# Reviewing a minibinder against a bacterial plasmid stabilization protein

The binder covers a surface formed by a strand near the target's N-terminus and the two helices that follow it, where hydrophobic side chains lie among charged ones. The target is a bacterial plasmid stabilization protein, and the binder is a helical chain of 64 residues. All structures and binding effects described here come from computation, not measurement.

Target sequence: MKFRIEKSFARDVDKIYDKRVLKKLRTIISMFEKVETIYEIPHVKKMEGYNTYYRIKISDYRLGIEMISTKEAILVRFLHRKDIYKYFPRKKQK

Starting binder: MSYDEKFENFPEAARRVVRELPGKSREEKYRAFRRLIEKAEPGLSDRTYHKLFDIFADVAEDAQ

The predicted pose of the binder on its target:
Amino acid sequence: MKFRIEKSFARDVDKIYDKRVLKKLRTIISMFEKVETIYEIPHVKKMEGYNTYYRIKISDYRLGIEMISTKEAILVRFLHRKDIYKYFPRKKQK
Amino acid sequence: MSYDEKFENFPEAARRVVRELPGKSREEKYRAFRRLIEKAEPGLSDRTYHKLFDIFADVAEDAQ
Repeated sequence: MKFRIEKSFARDVDKIYDKRVLKKLRTIISMFEKVETIYEIPHVKKMEGYNTYYRIKISDYRLGIEMISTKEAILVRFLHRKDIYKYFPRKKQK
Repeated sequence: MSYDEKFENFPEAARRVVRELPGKSREEKYRAFRRLIEKAEPGLSDRTYHKLFDIFADVAEDAQ
């Protein structure tokens, strides 16, 4: 599966110093190279109220994903579980 | 359009460096990665570029 990142993801990752979290993130990103669908990645869930937004649970963090096609993903945010739903996909949905 | 500007920049830059510079040191690969990426994604700190390189270069190495 093809994937890219947003600058917001890069900035989120810069704030994380826990090497164990970063290692787990790397493992998940390695799966993007190999899978045909996002549903093959463990702990993935579709964001309620959206057609193209998913999150992947990684320890206490959440990886925010936008699927721009069935074969192409954008890594948008990587935030603590307390924060991800405030800022991803963009605003909290009612 | 932010998606187009960031399209393929970090993962593709890392894949290219890993593929094209086999046998080079980690630091030499980082410098090549940095040259490719900073035109498309300016304004990040060296620490941020290096963290992203570490992640995506390791991913690319494992995929070979």

Binder helix 1 meets the target strand at F3, R4 and I5, while binder helix 3 runs from target A10 and D14 across to R26, I29 and E33. Each candidate is compared with the reference, the best design so far. Changes always refer to binder positions.

## K6->F/R47->S/T48->S/A60->E

In helix 3, binder R47 forms a salt bridge with target D14, and T48 hydrogen-bonds to D14 and packs against A10. Loop residue K6 grazes target R4, and A60 has no lasting contact. The thing to know about this set is that it is predicted to weaken the interaction. No reliable pose emerges. Shortening both partners of D14 may contribute, though no change is tested separately.

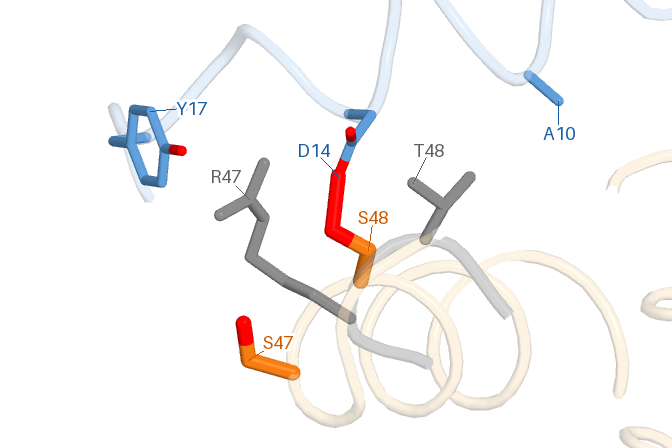
T48->S and R47->S near target A10, D14 and Y17, with old side chains gray, new ones orange and target residues blue. Each close-up shows one of several predicted models, with close polar atoms joined by dashes; a bond that most other predictions lack is treated as absent in the text.

## Y3->N/K6->R/L44->D/D58->Y

Binder D58, in helix 3, pairs with target R26. In the loops, K6 brushes target R4, L44 brushes K7, A10 and R11, and Y3 has no steady partner. Checked in silico, this looks like a downgrade. The binder's placement is uncertain, and losing the charge opposite R26 is one possible cause.

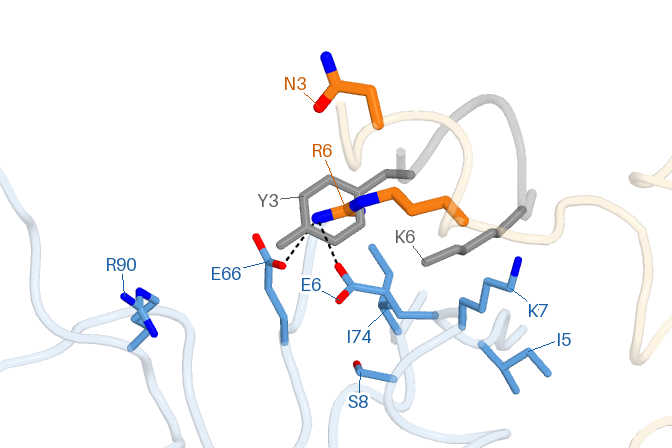
K6->R and Y3->N with target I5, E6, K7 and I74.

## F10->L

Binder F10, in helix 1, packs against target I5. It seems from the prediction that the leucine variant binds less strongly than the reference. It finds no dependable pose, suggesting that a smaller aliphatic group cannot replace the ring's packing.

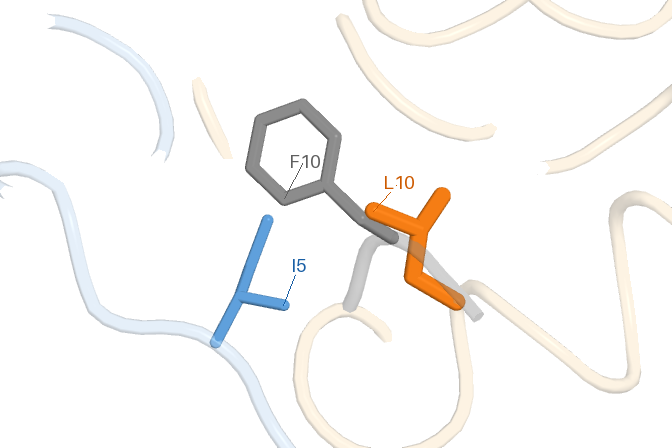
F10->L beside target I5.

## Y3->H/F7->K/L52->I

Binder loop residues Y3 and F7 make no steady contact, while L52 in helix 3 rests on target I5 and A10. Set against the reference, this candidate's predicted binding is far superior, and all three changes carry forward. Binder I52 adds target F9 and V13 to its partners, while H3 and K7 stay off the interface. Isoleucine's branching may fit this hydrophobic patch better, but its share is not isolated.

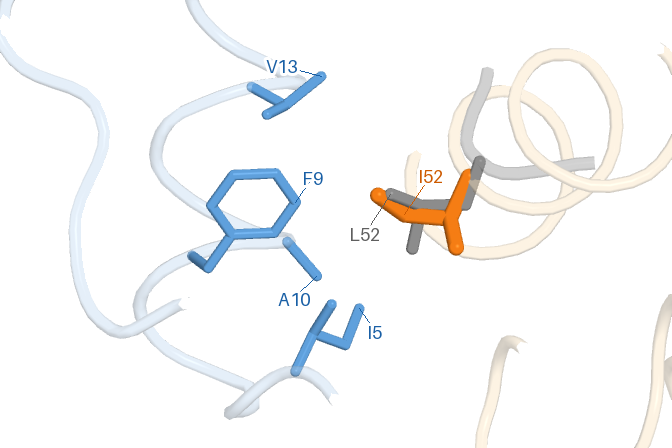
L52->I among target I5, F9, A10 and V13.

## F10->H/P11->T/V59->F

Binder F10 touches target I5, P11 touches F3 and R4, and V59 in helix 3 touches I29, S30 and E33. Together, these changes are predicted to weaken the interaction greatly. Binder T11 keeps the strand contacts, but H10 loses target I5 and F59 retains only S30. Binder E41 also loses its salt bridge to target K7. A more polar ring at 10 and extra bulk at 59 are both plausible causes.

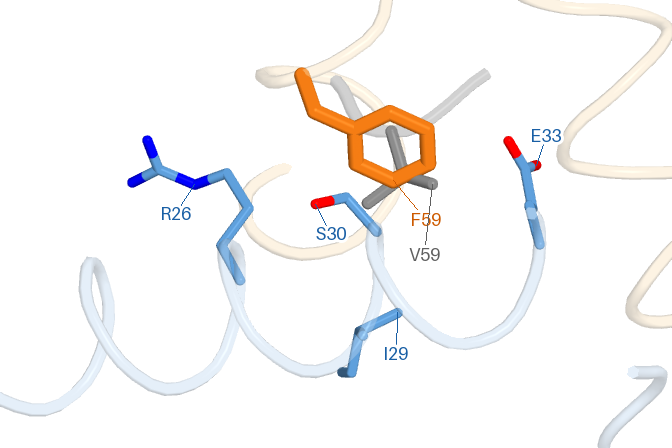
V59->F near target R26, I29, S30 and E33.

## I55->E

Binder I55, in helix 3, lightly touches target V13, R26 and I29. In silico, glutamate looks like a major downgrade. No convincing pose results. Although target R26 offers a positive charge nearby, the surroundings are largely hydrophobic and probably accommodate a carboxylate poorly.

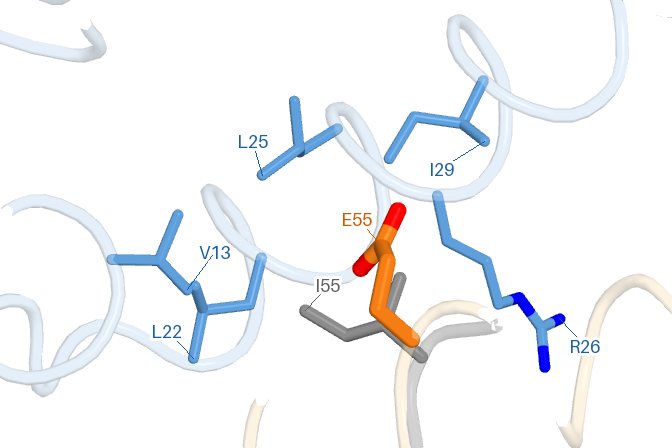
I55->E, laid onto the earlier design's pose, with target V13, L25, R26 and I29.

## N9->Q

Binder loop residue N9 lies against target R4. The glutamine variant seems, by prediction, to bind about as strongly as the reference, and is not kept. The longer amide retains R4 and hydrogen-bonds to the target I5 backbone, perhaps merely replacing a bond to water.

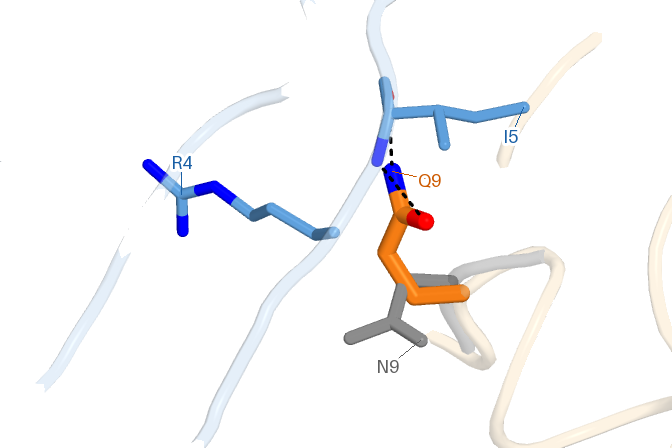
N9->Q beside target R4 and I5.

## P11->M/R15->N/R47->L/V59->A

Binder P11 packs on target F3 and R4, and V59 on I29, S30 and E33. Binder R15 and R47 form salt bridges with target E33 and D14, respectively. Against the reference, computed binding is far inferior. No trustworthy pose is found. Removing both arginines may be costly, but the individual effects cannot be separated.

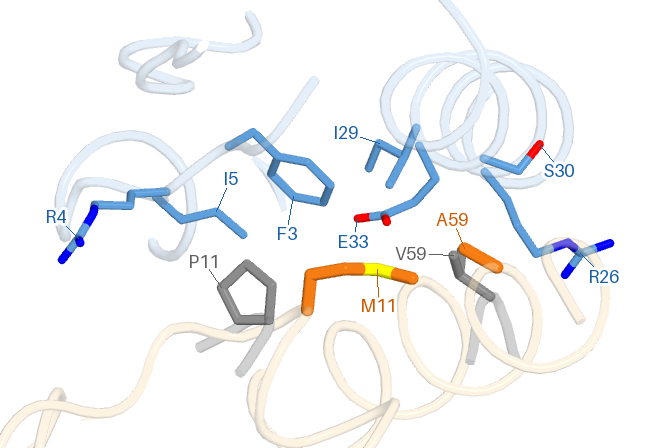
V59->A and P11->M with target F3, R4, I29 and E33.

## F10->W/E41->A/R47->I/D62->E

Binder F10 contacts target I5, loop residue E41 lies against K7, R47 pairs with D14, and D62 skims R26. The thing to know here is that the predicted interaction is much weaker. Binder W10 adds target A10, but I52 loses I5. Binder A41 still touches target K7, while I47 only grazes D14 and E62 grazes S30. The lost salt bridge or crowding by tryptophan could be responsible.

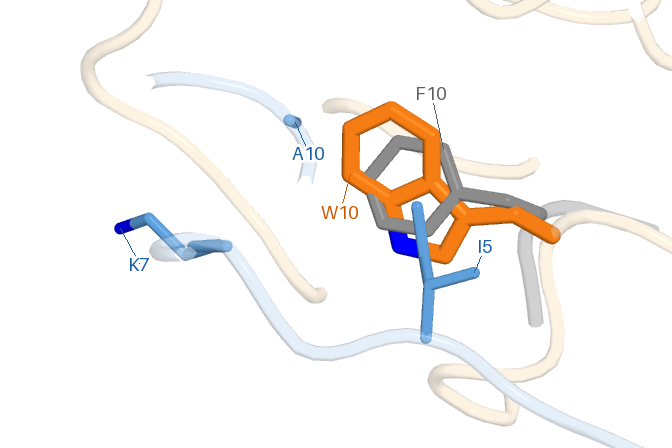
F10->W near target I5, K7 and A10.

## V59->A

Binder V59 sits against target I29, S30 and E33. Checked computationally, alanine looks like an upgrade, and it joins the reference. Binder A59 touches target R26, I29 and S30, while A63 gains E33 and K34, and F56 gains F9. A small side chain probably lets helix 3 settle closer. The earlier loss in a group containing V59->A therefore seems to depend on its companions.

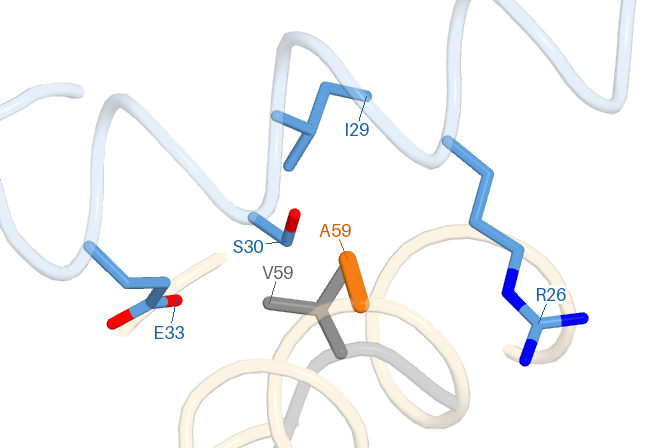
V59->A against target R26, I29, S30 and E33.

## K7->Y

The binder's own K7, in a loop, has no persistent target contact. The tyrosine variant is predicted to bind less strongly than the reference. Its ring reaches target E6 and I74, and binder E8 gains a backbone hydrogen bond with target I5. These added contacts do not explain the decline.

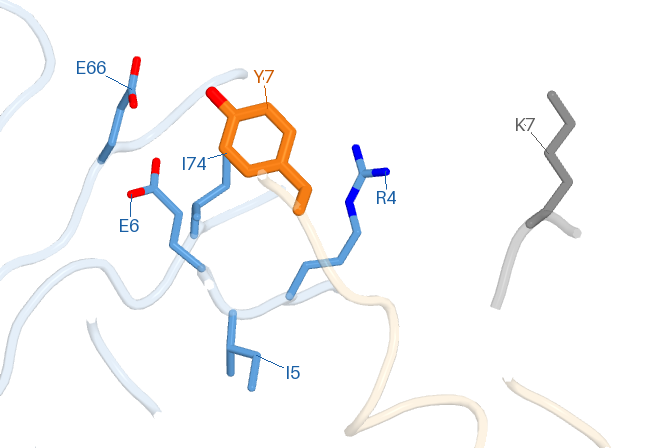
K7->Y with target E6 and I74, the old binder laid onto the new pose.

## E41->D/P42->F/I55->L/F56->L

In the binder loop, E41 touches target K7 and P42 hydrogen-bonds to it through the backbone. In helix 3, I55 meets target R26, and F56 covers F3, I5, F9 and I29. Set against the reference, modelled binding is superior, and the whole set is kept. Binder F42 preserves the hydrogen bond and packs on target I5, E6 and K7, while L55 spans L25, R26 and I29. Binder D41 disengages and L56 only brushes target I29. The gains at 42 and 55 may outweigh those losses.

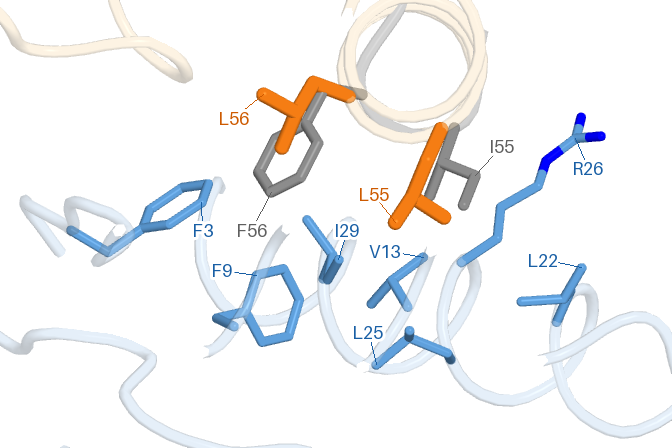
I55->L and F56->L with target F3, F9, L25, R26 and I29.

## Y30->F/F42->P/H50->R/A60->L

Binder F42 lies along target I5, E6 and K7, and A60 skims E33. Neither Y30 in helix 2 nor H50 in helix 3 has a steady partner. This set is expected to weaken the interaction sharply. Binder L60 packs on target E33 and D41 pairs with K7, but P42 loses contact, and F30 and R50 gain none. Losing the ring's packing and the backbone bond at 42 is the likeliest explanation.

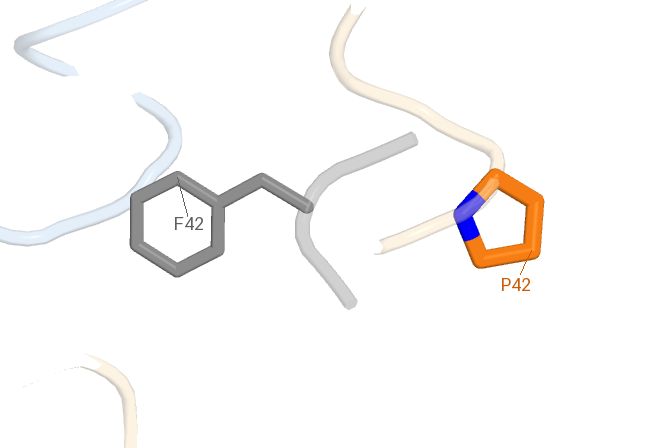
F42->P, the old binder laid onto the new pose, with no target residue close enough to draw.

## T48->K/I52->F/L56->F

Along binder helix 3, T48 hydrogen-bonds to target D14, I52 touches A10 and V13, and L56 grazes I29. In silico, the combination looks like a large downgrade. Binder K48 forms a salt bridge with target D14, F52 keeps A10 and V13, and F56 reaches F3, I5 and I29. Binder F42, however, loses its backbone bond to target K7, possibly because the added rings crowd the interface.

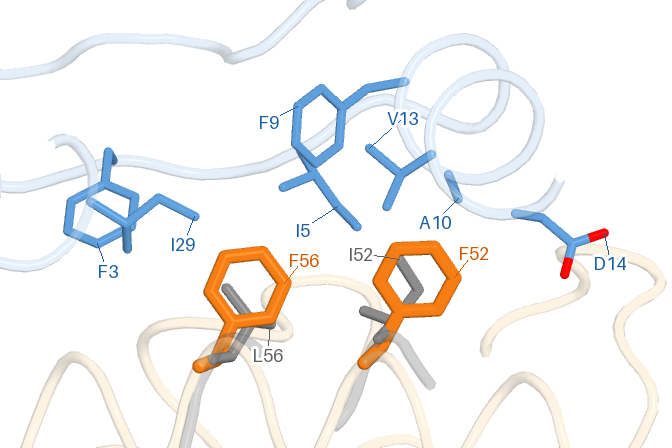
I52->F and L56->F with target F3, I5, A10, V13 and I29.

## T48->K

Binder T48 packs against target D14 and hydrogen-bonds to it. This variant seems to bind about as strongly as the reference in the prediction, and is not adopted. Lysine keeps the packing without a polar bond, while binder I52 gains target I5 and F9. The preceding loss thus probably involves the phenylalanines.

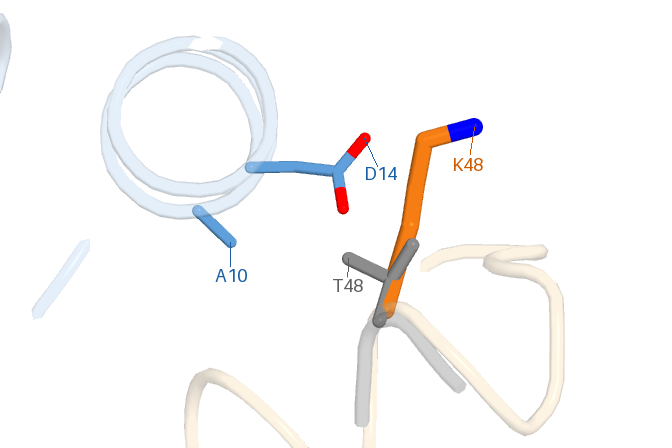
T48->K near target A10 and D14.

## K6->P/P11->I/D58->S/A63->F

Binder K6 has no steady contact, P11 covers target F3, R4 and I5, and D58 pairs with R26. Binder A63 touches target E33 and K34, with a backbone hydrogen bond to K34. Compared with the reference, predicted binding is far inferior. Binder P6 stays off the target and the packing partners persist, but S58 loses the salt bridge and F63 the hydrogen bond. Either loss could matter.

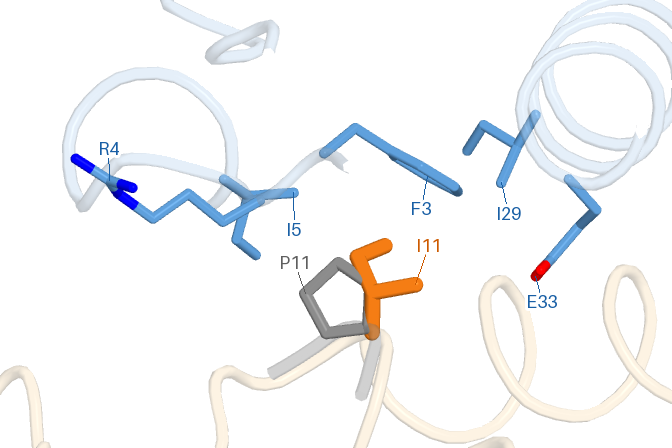
P11->I near target F3, R4 and I5.

## F10->M/L55->F/A63->N

Binder F10 meets target I5, L55 meets L25, R26 and I29, and A63 meets E33 and K34. The thing to know about these changes is that they greatly weaken the modelled interaction. Binder M10 and F55 keep the same partners, while N63 hydrogen-bonds to target E33 but loses K34. Binder F42 loses target I5, E6 and its bond to K7, suggesting that the altered shapes shift the loop.

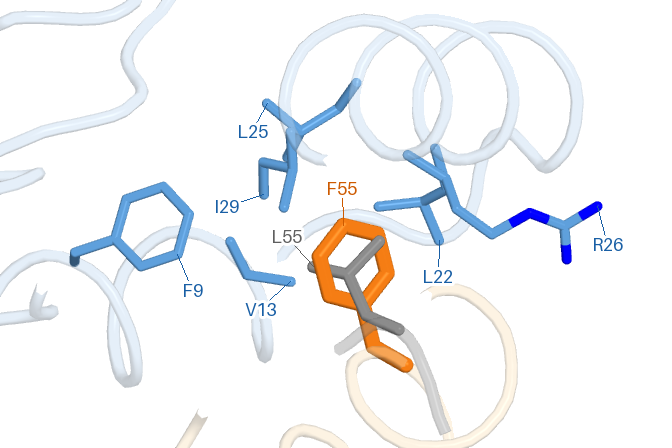
L55->F with target V13, L25, R26 and I29.

## I52->F

Binder I52 rests on target A10 and V13. Checked in silico, phenylalanine looks like a downgrade. The ring also reaches target I5 and F9, but binder K51 loses its packing on V13. The site probably suits a compact side chain, so touching more residues need not mean fitting better.

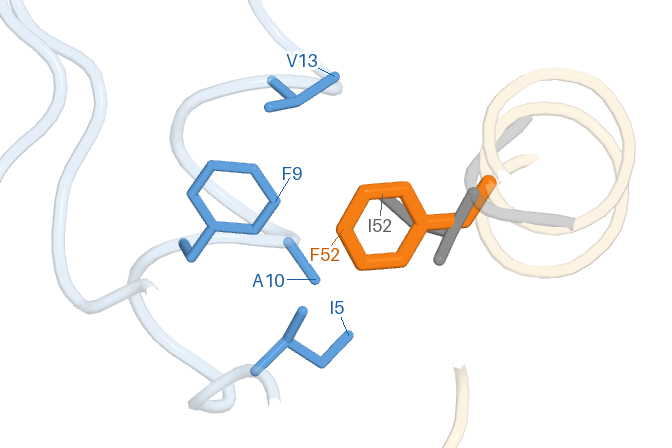
I52->F among target I5, F9, A10 and V13.

## Y3->H/F7->K/E41->D/P42->F/L52->I/I55->L/F56->L/V59->A

The best design carries these changes. It is predicted to bind far better than the start, with a confidently modelled interface.

Final binder: MSHDEKKENFPEAARRVVRELPGKSREEKYRAFRRLIEKADFGLSDRTYHKIFDLLADAAEDAQ

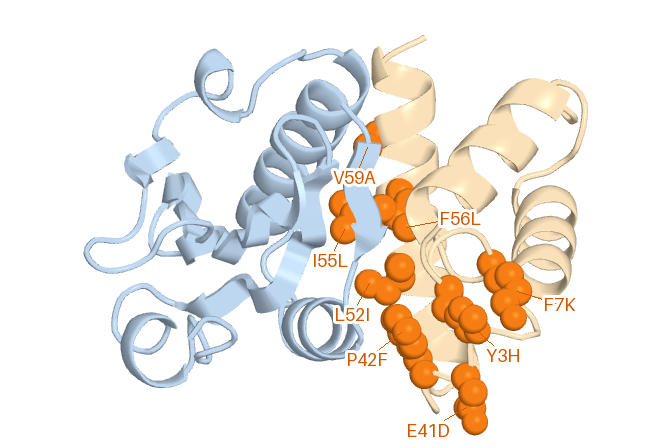
The final complex, with the target pale blue, the binder pale orange and side chains that differ from the start as orange spheres.

The predictions favor closely fitted hydrophobic packing bordered by polar contacts. Along the target strand, they favor binder F10 against I5, with P11 and F42 nearby, although those two are only changed in groups. On the target helices, they favor isoleucine at binder 52 against A10 and V13, an aliphatic residue at 55 against L25, R26 and I29, and a small alanine at 59.

Around this core, the favored model pairs binder R15 with target E33, and D58 and D62 with R26. Binder T48 hydrogen-bonds to target D14, though lysine is tolerated there, and K51 bonds to the backbone of V13, D14 and I16. Backbone bonds from binder 42 and 63 hold target K7 and K34.

The predictions argue against leucine at binder 10, glutamate at 55, phenylalanine at 52 and tyrosine at 7. Less directly, they discourage bulk at 59 and the removal of salt bridges.